Interviewer: The target is the bacterial sensory rhodopsin transducer: MNKEIGAKIWLIPDAYLPEIGDPNLPSHESTCILNVNDKPAKVKFTFYFEDRDPIESKEIIVLPERTWHVRLDKSEEILGVKLERNVPFAIKVESDVKIVVQHSRLDTRQPNLSYMTAIAWNVD

The starting nanobody, numbered sequentially along its chain, is: QVQLVESGGGLVQAGGSLRLSCAASGFTSPIKGMAWYRQAPGKEREWVAAIYLRNGEKKYADSVKGRFTISRDNAKNTVYLQMNSLKPEDTAVYYCYVLSDQDYWGQGTQVTVSA

Co-folded model of the target and the binder:
């Protein structure tokens, strides 16, 4: 029952923090990480930009058999990296054990709201 | 402000026991889980045990199963690690880890197991 499910490297080519929009429901993005293993996942983000060198995050831990929906609008306190709104970027997520990564964006700049989600691209 | 204070480390002979404590204070968001890690000289920090607060489920690294027990006092926001049948290989700095709105680490407490 030691299944290796997922991948250790995930890529999200399109990430973007919209302006806050509704202050009671701020625009944000989440990188959602699932660890189905019975041991913790050590996870690191690398952020890529159009006009500057990449920035690596501190390591975070997704505990055994748990998920963490990492709020990128709180990246400084969670990941040690400040991400600017209205700046496009891309994400590499690396883990020492296999995980599954999903990315989502909520944009509340318009009254009708916009929401998107995609499974990240995995690299075996 | 968030504080994690470990205690209970020390010098003990092989086969002996120690009980580590980690008192957690200053949290404004719910605590989701608590864990112990350790780091021996020259090695990477390694996971030892975790306890999940909603259901009390416990997980252990293979190297400590049957010898170590993680537990929690909900009233005091304190997590414990009971370490029995200690071996020289268990010598390390033991760190408390708490997951809430983000991760938090204690400063560590030294455990030294003499042969």
């Amino acid at each position: 029952m030691n299944k290796e499910i997922g991948a250790k490297i995930w890529l999200i080519p399109d990430a973007y923090l919209p302006e806050i929009g509704d202050p009671n429901l701020p625009s944000h993005e989440s990188t959602c990480i699932l660890n189905v293993n019975d041991k913790p996942a050590k996870v690191k983000f690398t952020f890529y930009f159009e006009d500057r060198d990449p920035i690596e995050s501190k390591e975070i831990i997704v505990l055994p058999e748990r998920t963490w929906h990492v709020r990128l609008d709180k990246s400084e306190e969670i990941l040690g990296v400040k991400l600017e709104r209205n700046v496009p970027f891309a994400i590499k997520v690396e883990s020492d054990v296999k995980i599954v990564v999903q990315h989502s964006r909520l944009d509340t700049r318009q009254p009708n709201l916009s929401y998107m989600t995609a499974i990240a691209w995995n690299v075996d | 402000q968030v504080q994690l204070v470990e205690s209970g480390g020390g010098l003990v002979q092989a086969g002996g026991s120690l009980r580590l404590s980690c008192a957690a204070s200053g949290f404004t968001s719910p605590i989701k889980g608590m864990a112990w890690y350790r780091q021996a000289p020259g090695k990477e920090r390694e996971w030892v045990a975790a306890i999940y607060l909603r259901n009390g489920e416990k997980k252990y690294a293979d190297s400590v199963k049957g010898r170590f027990t993680i537990s929690r006092d909900n009233a005091k926001n304190t997590v414990y690690l009971q370490m029995n049948s200690l071996k020289p290989e268990d010598t390390a700095v033991y760190y408390c880890y708490v997951l809430s709105d983000q991760d938090y680490w204690g400063q560590g407490t030294q455990v030294t197991v003499s042969a």

Designer: Every structure and every effect on binding here is a computed prediction, not a measurement.

Interviewer: Is the binder swap N55D a gain or a loss for binding?

Designer: A predicted gain. In CDR2, Asn55 only grazes the target's Arg66, whereas Asp55 forms a salt bridge with it, displacing the binder's Glu57 from that role. Position 55 may be the better place for a negative charge to meet this arginine. This becomes the best design so far.

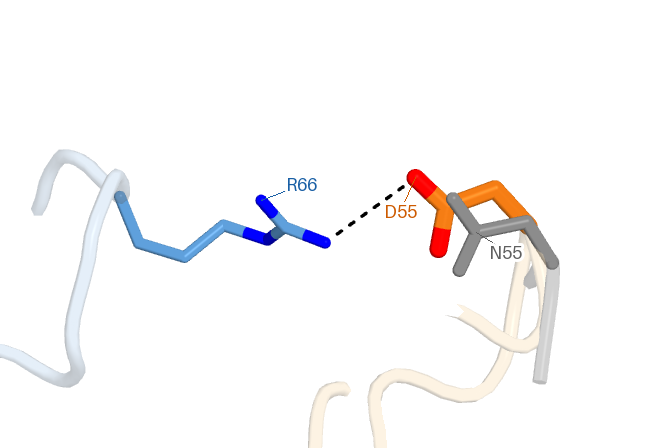
N55D beside the target's Arg66, with the old side chain gray, the new one orange and target residues blue. These views use one predicted model apiece and draw its polar contacts as dashes; the text goes by what most predictions agree on, which may be fewer bonds.

Interviewer: Building on that, is Y52R likely to strengthen binding?

Designer: No, it is predicted to weaken it severely. Tyr52, also in CDR2, lies against the target's Leu63, Pro64 and Arg66 and hydrogen-bonds to the Pro64 backbone. With arginine, no reliable complex emerges. Losing the ring and putting a positive charge near Arg66 could both hurt, so Tyr52 stays.

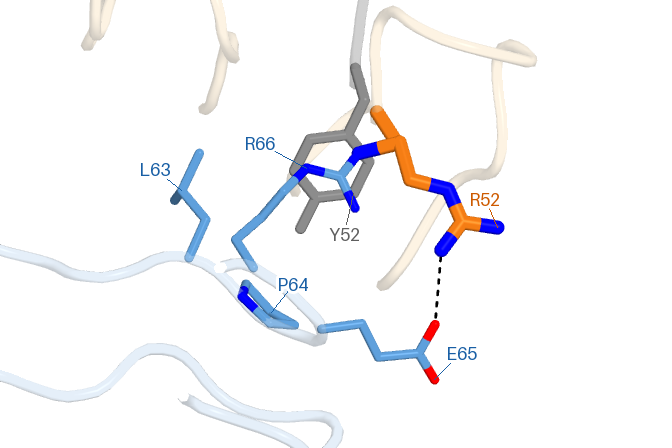
Y52R with the target's Leu63, Pro64, Glu65 and Arg66.

Interviewer: With E57P/Y97F, would the binder lose its grip?

Designer: Yes, its modelled grip loosens drastically, leaving no trustworthy pose. Glu57 in CDR2 only brushes the target's Arg66, while Tyr97 in CDR3 rests on the target's Ile61 and Leu63. Proline may distort CDR2, or the tyrosine hydroxyl may matter; the pair cannot tell us which. Neither swap is kept.

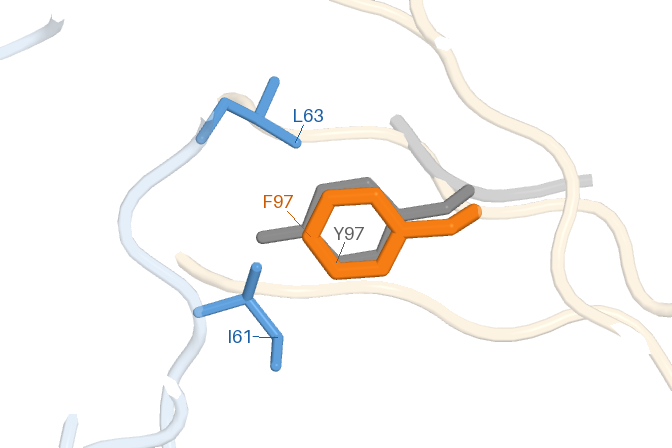
Y97F with the target's Ile61 and Leu63.

Interviewer: Does Q102A come out as a gain or a loss?

Designer: Neither; the prediction is a wash. Alanine at this CDR3 position touches the target's helical Glu77 and Ile78 just as glutamine does, and the binder's Asp103 picks up contact with the target's Trp68. The long polar side chain appears dispensable, but removing it brings no advantage, so Gln102 remains.

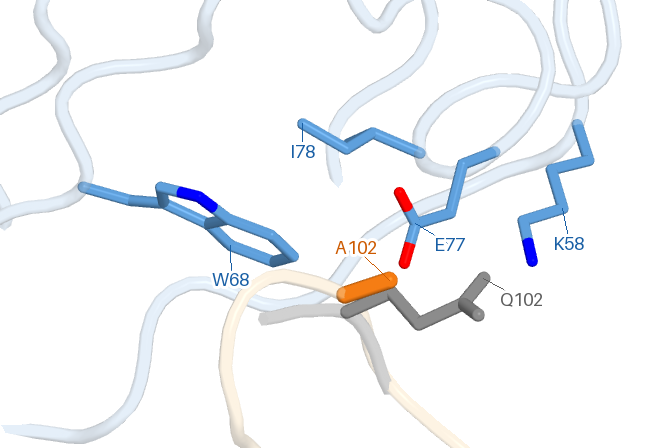
Q102A with the target's Lys58, Trp68, Glu77 and Ile78.

Interviewer: Is Y52D/Y97I likely to improve binding?

Designer: No, predicted binding is far weaker, with no dependable binding mode. Both tyrosines lose their rings, which together cover the target's Ile61, Leu63, Pro64 and Arg66. Aspartate and isoleucine probably cannot cover that largely nonpolar surface as well, though the blame can't be divided. Both tyrosines stay.

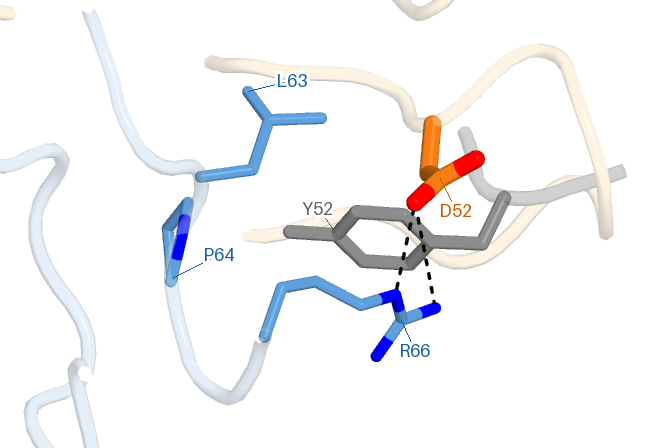
Y52D with the target's Leu63, Pro64 and Arg66.

Interviewer: Would A35L/Y52F loosen the hold?

Designer: No, the computed hold is about the same. Ala35 in CDR1 hardly reaches the target's Leu63, while leucine meets both it and Pro40. Phe52 keeps the tyrosine's packing but lacks its hydrogen bond. The binder's Lys59 gains contact with the target's Pro64, but its Trp47 leaves that proline and its Tyr97 leaves Leu63. The packing seems merely redistributed, and the pair is dropped.

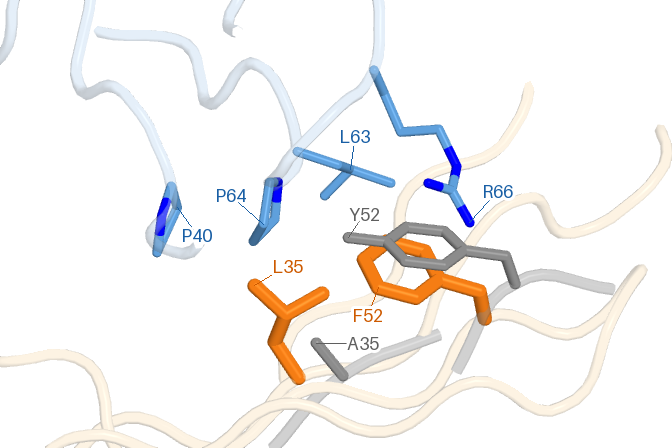
Y52F and A35L with the target's Pro40, Leu63, Pro64 and Arg66.

Interviewer: How about K59R: gain or loss?

Designer: Seemingly neither, by the prediction. The binder's Lys59, in CDR2, forms salt bridges with the target's Asp38 and Glu65. Arginine keeps the Glu65 bridge and leans on Pro64, but gives up Asp38 and sits near the like-charged Arg66. These changes plausibly cancel, and the best design so far stands.

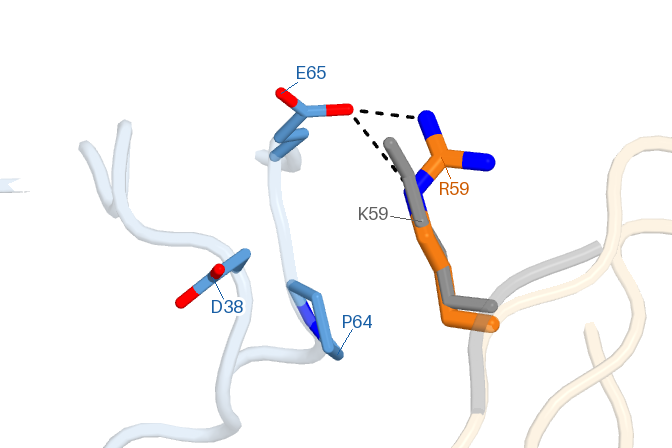
K59R with the target's Asp38, Pro64 and Glu65.

Interviewer: Should G33A/Y97K strengthen binding?

Designer: No, it is expected to weaken it greatly, and no convincing pose forms. Gly33 in CDR1 sits at the fringe of the target's Leu63, and alanine adds a methyl group there. Lys97 puts a charge where a ring covered the target's Ile61 and Leu63. I suspect the lysine, but it isn't isolated. Both swaps are discarded.

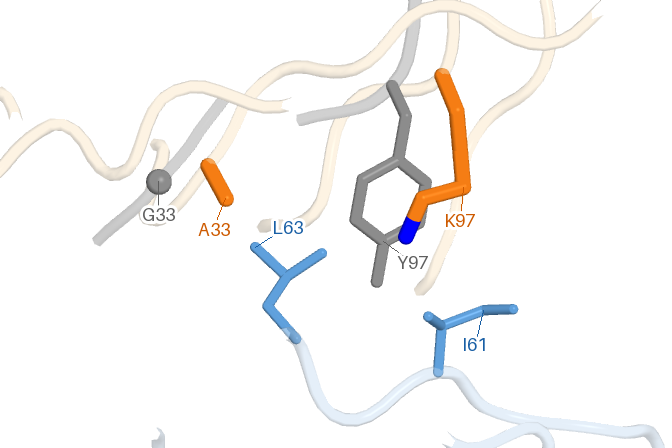
Y97K and G33A with the target's Ile61 and Leu63.

Interviewer: Would Y97D by itself cost the binder its grip?

Designer: Yes, the predicted grip is far looser, again without a credible complex. This time position 97 alone is responsible. A short, charged aspartate is probably a poor substitute for a broad ring against the target's hydrophobic Ile61 and Leu63. Tyr97 is retained.

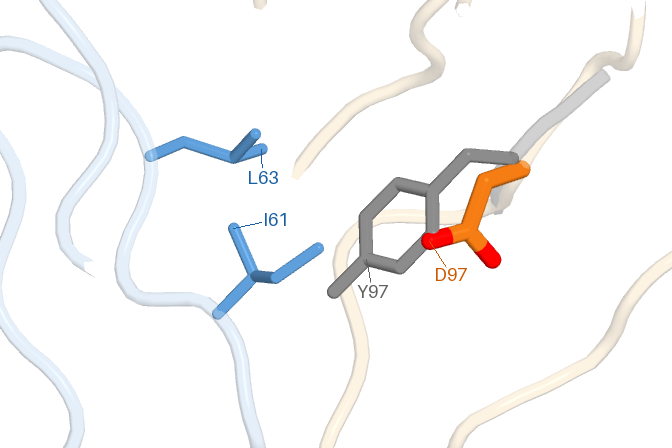
Y97D laid onto the earlier design's pose, with the target's Ile61 and Leu63.

Interviewer: Is D55S a gain or a loss?

Designer: A predicted loss. Serine makes only glancing contact with the target's Arg66, so the salt bridge from position 55 disappears. The binder's Glu57 resumes that pairing, as in the starting design, but apparently doesn't compensate. Aspartate outperforms both neutral residues here, and it stays.

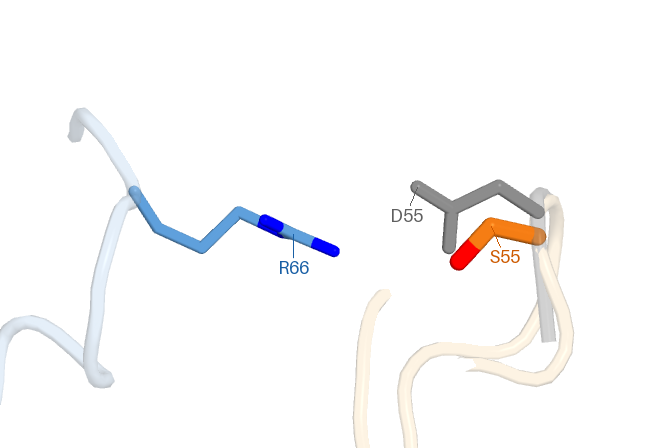
D55S beside the target's Arg66.

Interviewer: Is G33N/Y52F likely to help binding?

Designer: No, it is probably neutral, as modelled. Asn33 settles against the target's Leu63, which glycine scarcely reaches. Phe52 holds Leu63 and Arg66 but loses the packing and hydrogen bond at Pro64. The binder's Asp55 also loses its salt bridge, while its Lys59 and Asp103 gain contacts with the target's Pro64 and Trp68, respectively. The new packing may offset the losses. Neither swap carries forward.

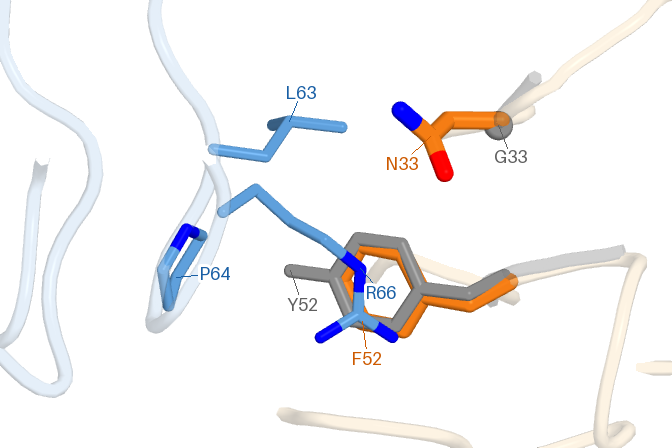
Y52F and G33N with the target's Leu63, Pro64 and Arg66.

Interviewer: With D103Q, would the grip slacken?

Designer: No, it is predicted to tighten. Asp103 in CDR3 forms a salt bridge with the target's Lys58. Glutamine trades that for hydrogen bonds to the backbone of the target's Glu59 and Ile61, plus packing against Ile60 and Trp68. The binder's Tyr97 also gains a hydrogen bond to the Ile61 backbone. A longer amide that can both donate and accept hydrogen bonds seems to suit this stretch better. This is now the best design so far.

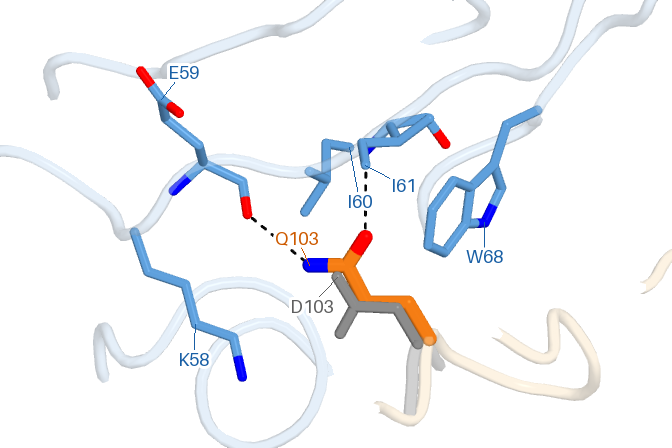
D103Q with the target's Lys58, Glu59, Ile60, Ile61 and Trp68.

Interviewer: On that background, is K59R/L99R a gain or a loss?

Designer: A large predicted gain. Arg59 again keeps the bridge to the target's Glu65, drops Asp38, touches Pro64 and approaches Arg66. In CDR3, Leu99 contacts the target's Leu63 and Trp68, whereas Arg99 lies against Trp68 alone. Arginine can stack its charged group on an aromatic ring, which may help. K59R was neutral earlier, pointing toward Arg99, but that was without Gln103 and L99R is untested alone. Both swaps enter the best design so far.

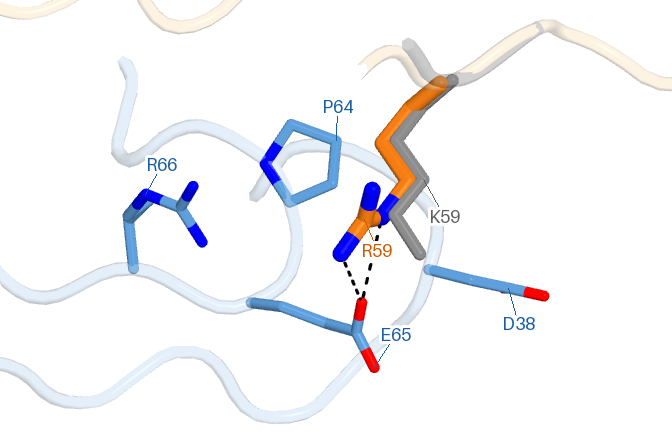
K59R with the target's Asp38, Pro64, Glu65 and Arg66.

Interviewer: Is Y52W likely to bind more strongly?

Designer: No, the prediction is weaker binding. Tryptophan still meets the target's Leu63 and Arg66 but loses both the packing and the hydrogen bond at Pro64. The binder's Arg59 no longer sits close to Arg66, yet that doesn't rescue it. The larger ring may fit awkwardly, so tyrosine stays.

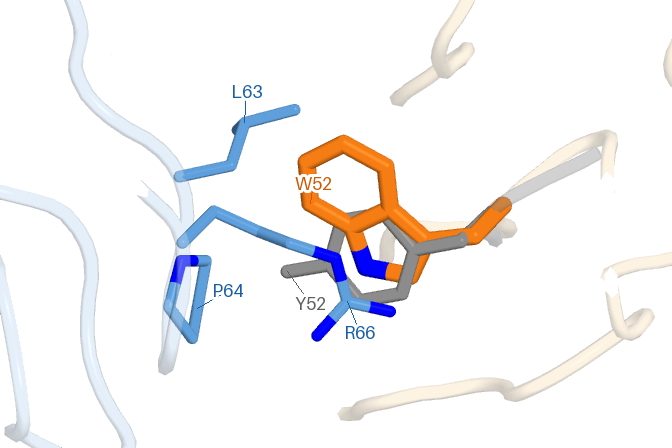
Y52W with the target's Leu63, Pro64 and Arg66.

Interviewer: Would D55E/D101P lose hold of the target?

Designer: Yes, the modelled hold is much weaker. Glu55 finds no stable contact, leaving the target's Arg66 to the binder's Glu57. In CDR3, Asp101 only skims the target's Trp68 and Ile78, and proline skims just Trp68. The binder's Tyr97 loses its hydrogen bond, and its Gln102 leaves Ile78. Glutamate may be too long and proline may bend the loop, but their effects can't be separated. Both are rejected.

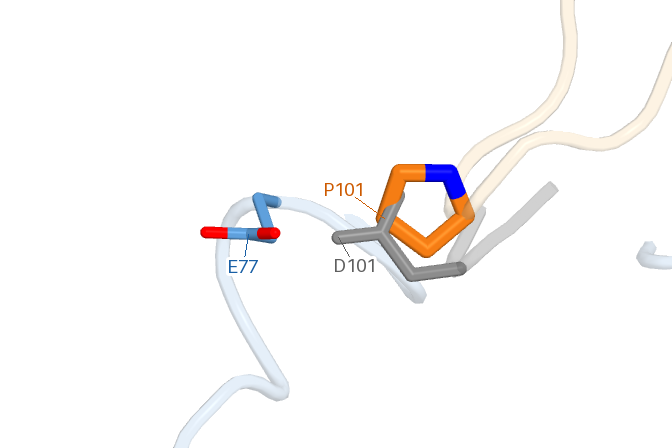
D101P near the target's Glu77.

Interviewer: Does D101E amount to a gain or a loss?

Designer: A wash, as computed. Either acid makes only marginal contact with the target's Trp68 and Ile78, so the extra length seems to find nothing useful. Asp101 remains.

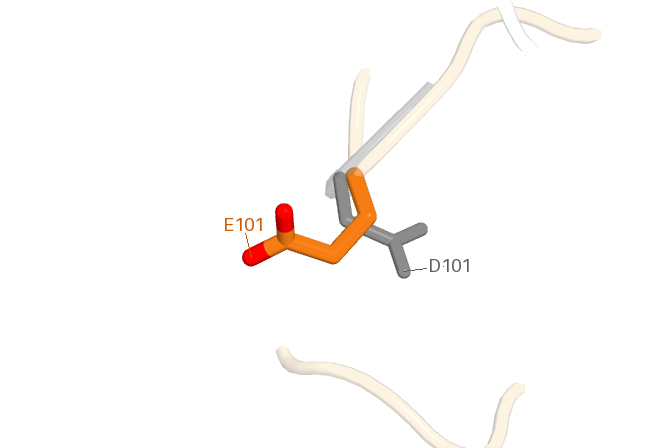
D101E, with no target residue close enough to be drawn.

Interviewer: Is G33I/R99Y likely to strengthen binding?

Designer: No, predicted binding falls sharply, and the complex has no reliable pose. Isoleucine puts a branched side chain where glycine just reaches the target's Leu63, and tyrosine replaces the arginine lying on the target's Trp68. Crowding at 33 or the missing arginine could be responsible. Neither swap is adopted.

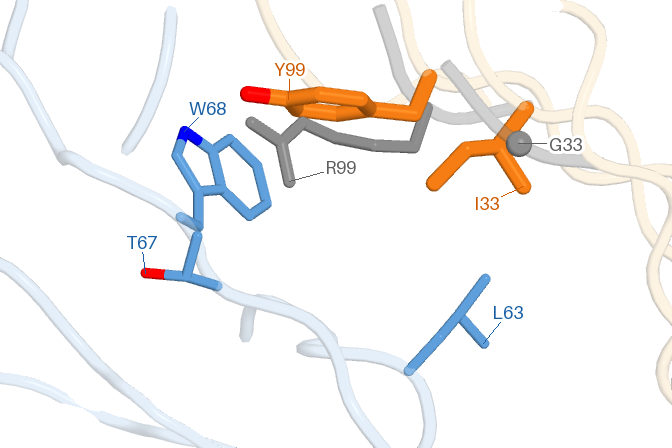
R99Y and G33I with the target's Leu63, Thr67 and Trp68.

Interviewer: If R99D were made, would the grip loosen?

Designer: Yes, markedly, according to the prediction. Aspartate abandons the target's Trp68 and only brushes Leu63. The binder's Gln103 gains packing on the target's Ile61, but loses its hydrogen bond to Glu59; the binder's Tyr97 loses its bond to Ile61, and its Gln102 slips off Ile78. Leucine and arginine both reach Trp68, so that contact may steady the whole CDR3. Arg99 stays.

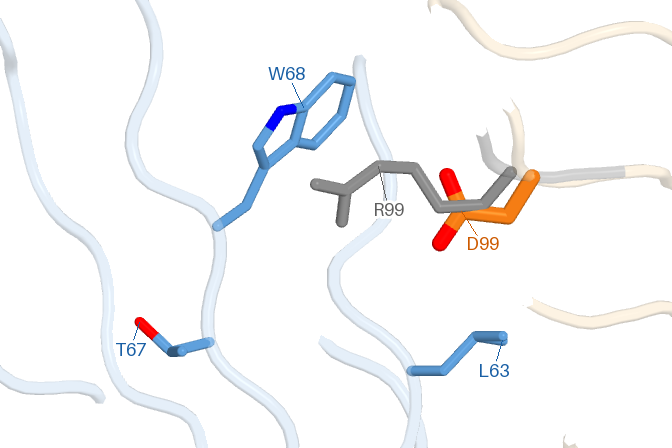
R99D with the target's Leu63, Thr67 and Trp68.

Interviewer: And Y52F on its own, gain or loss?

Designer: Neither; predicted binding is essentially unchanged. Phenylalanine keeps the target's Leu63 and Arg66 while giving up the packing and hydrogen bond at Pro64. Tryptophan loses the same contacts and fares worse, so ring size seems to matter more than the hydroxyl. Tyr52 is kept.

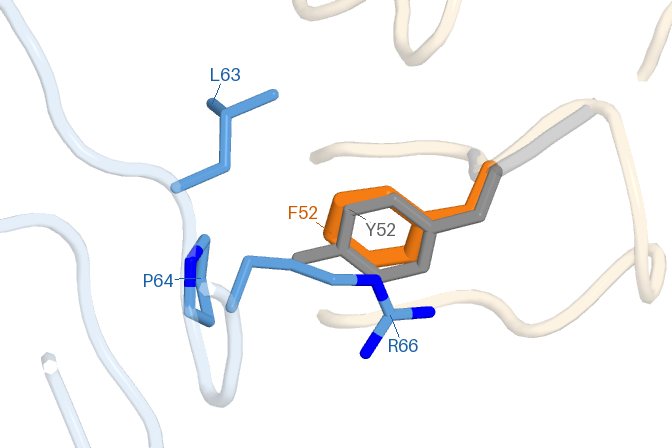
Y52F with the target's Leu63, Pro64 and Arg66.

Interviewer: Which design is best overall?

Designer: The one carrying N55D/K59R/L99R/D103Q, which has a confidently modelled interface and is predicted to bind far better than the start. Its sequence is: QVQLVESGGGLVQAGGSLRLSCAASGFTSPIKGMAWYRQAPGKEREWVAAIYLRDGEKRYADSVKGRFTISRDNAKNTVYLQMNSLKPEDTAVYYCYVRSDQQYWGQGTQVTVSA

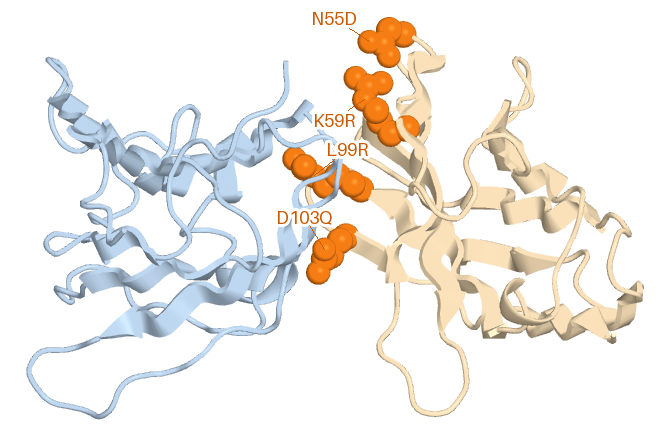
The final complex, with the target pale blue, the binder pale orange and side chains that differ from the start as orange spheres.

Interviewer: What does this target want from a binder?

Designer: The predictions favor aromatic cover for the target's Ile61, Leu63 and Pro64: tyrosine at binder position 97, and tyrosine or phenylalanine at 52. The untested framework residues contribute contacts too, with Tyr37 and Trp105 on the target's Ile61, Trp47 on Lys39, Pro40 and Pro64, and Glu44 paired with Lys42.

Around that core, they favor the binder's Asp55 facing the target's Arg66, a positive residue at 59 facing Glu65, Arg99 against Trp68, and Gln103 bonding to the backbone of Glu59 and Ile61. Binder positions 101 and 102 tolerate the modest single swaps tried.

They disfavor arginine or tryptophan at 52, serine at 55, and aspartate at 97 or 99. Proline at 57 or 101, glutamate at 55, isoleucine at 33, tyrosine at 99 and the other replacements for Tyr97 also call for caution, though each fares badly only as half of a pair.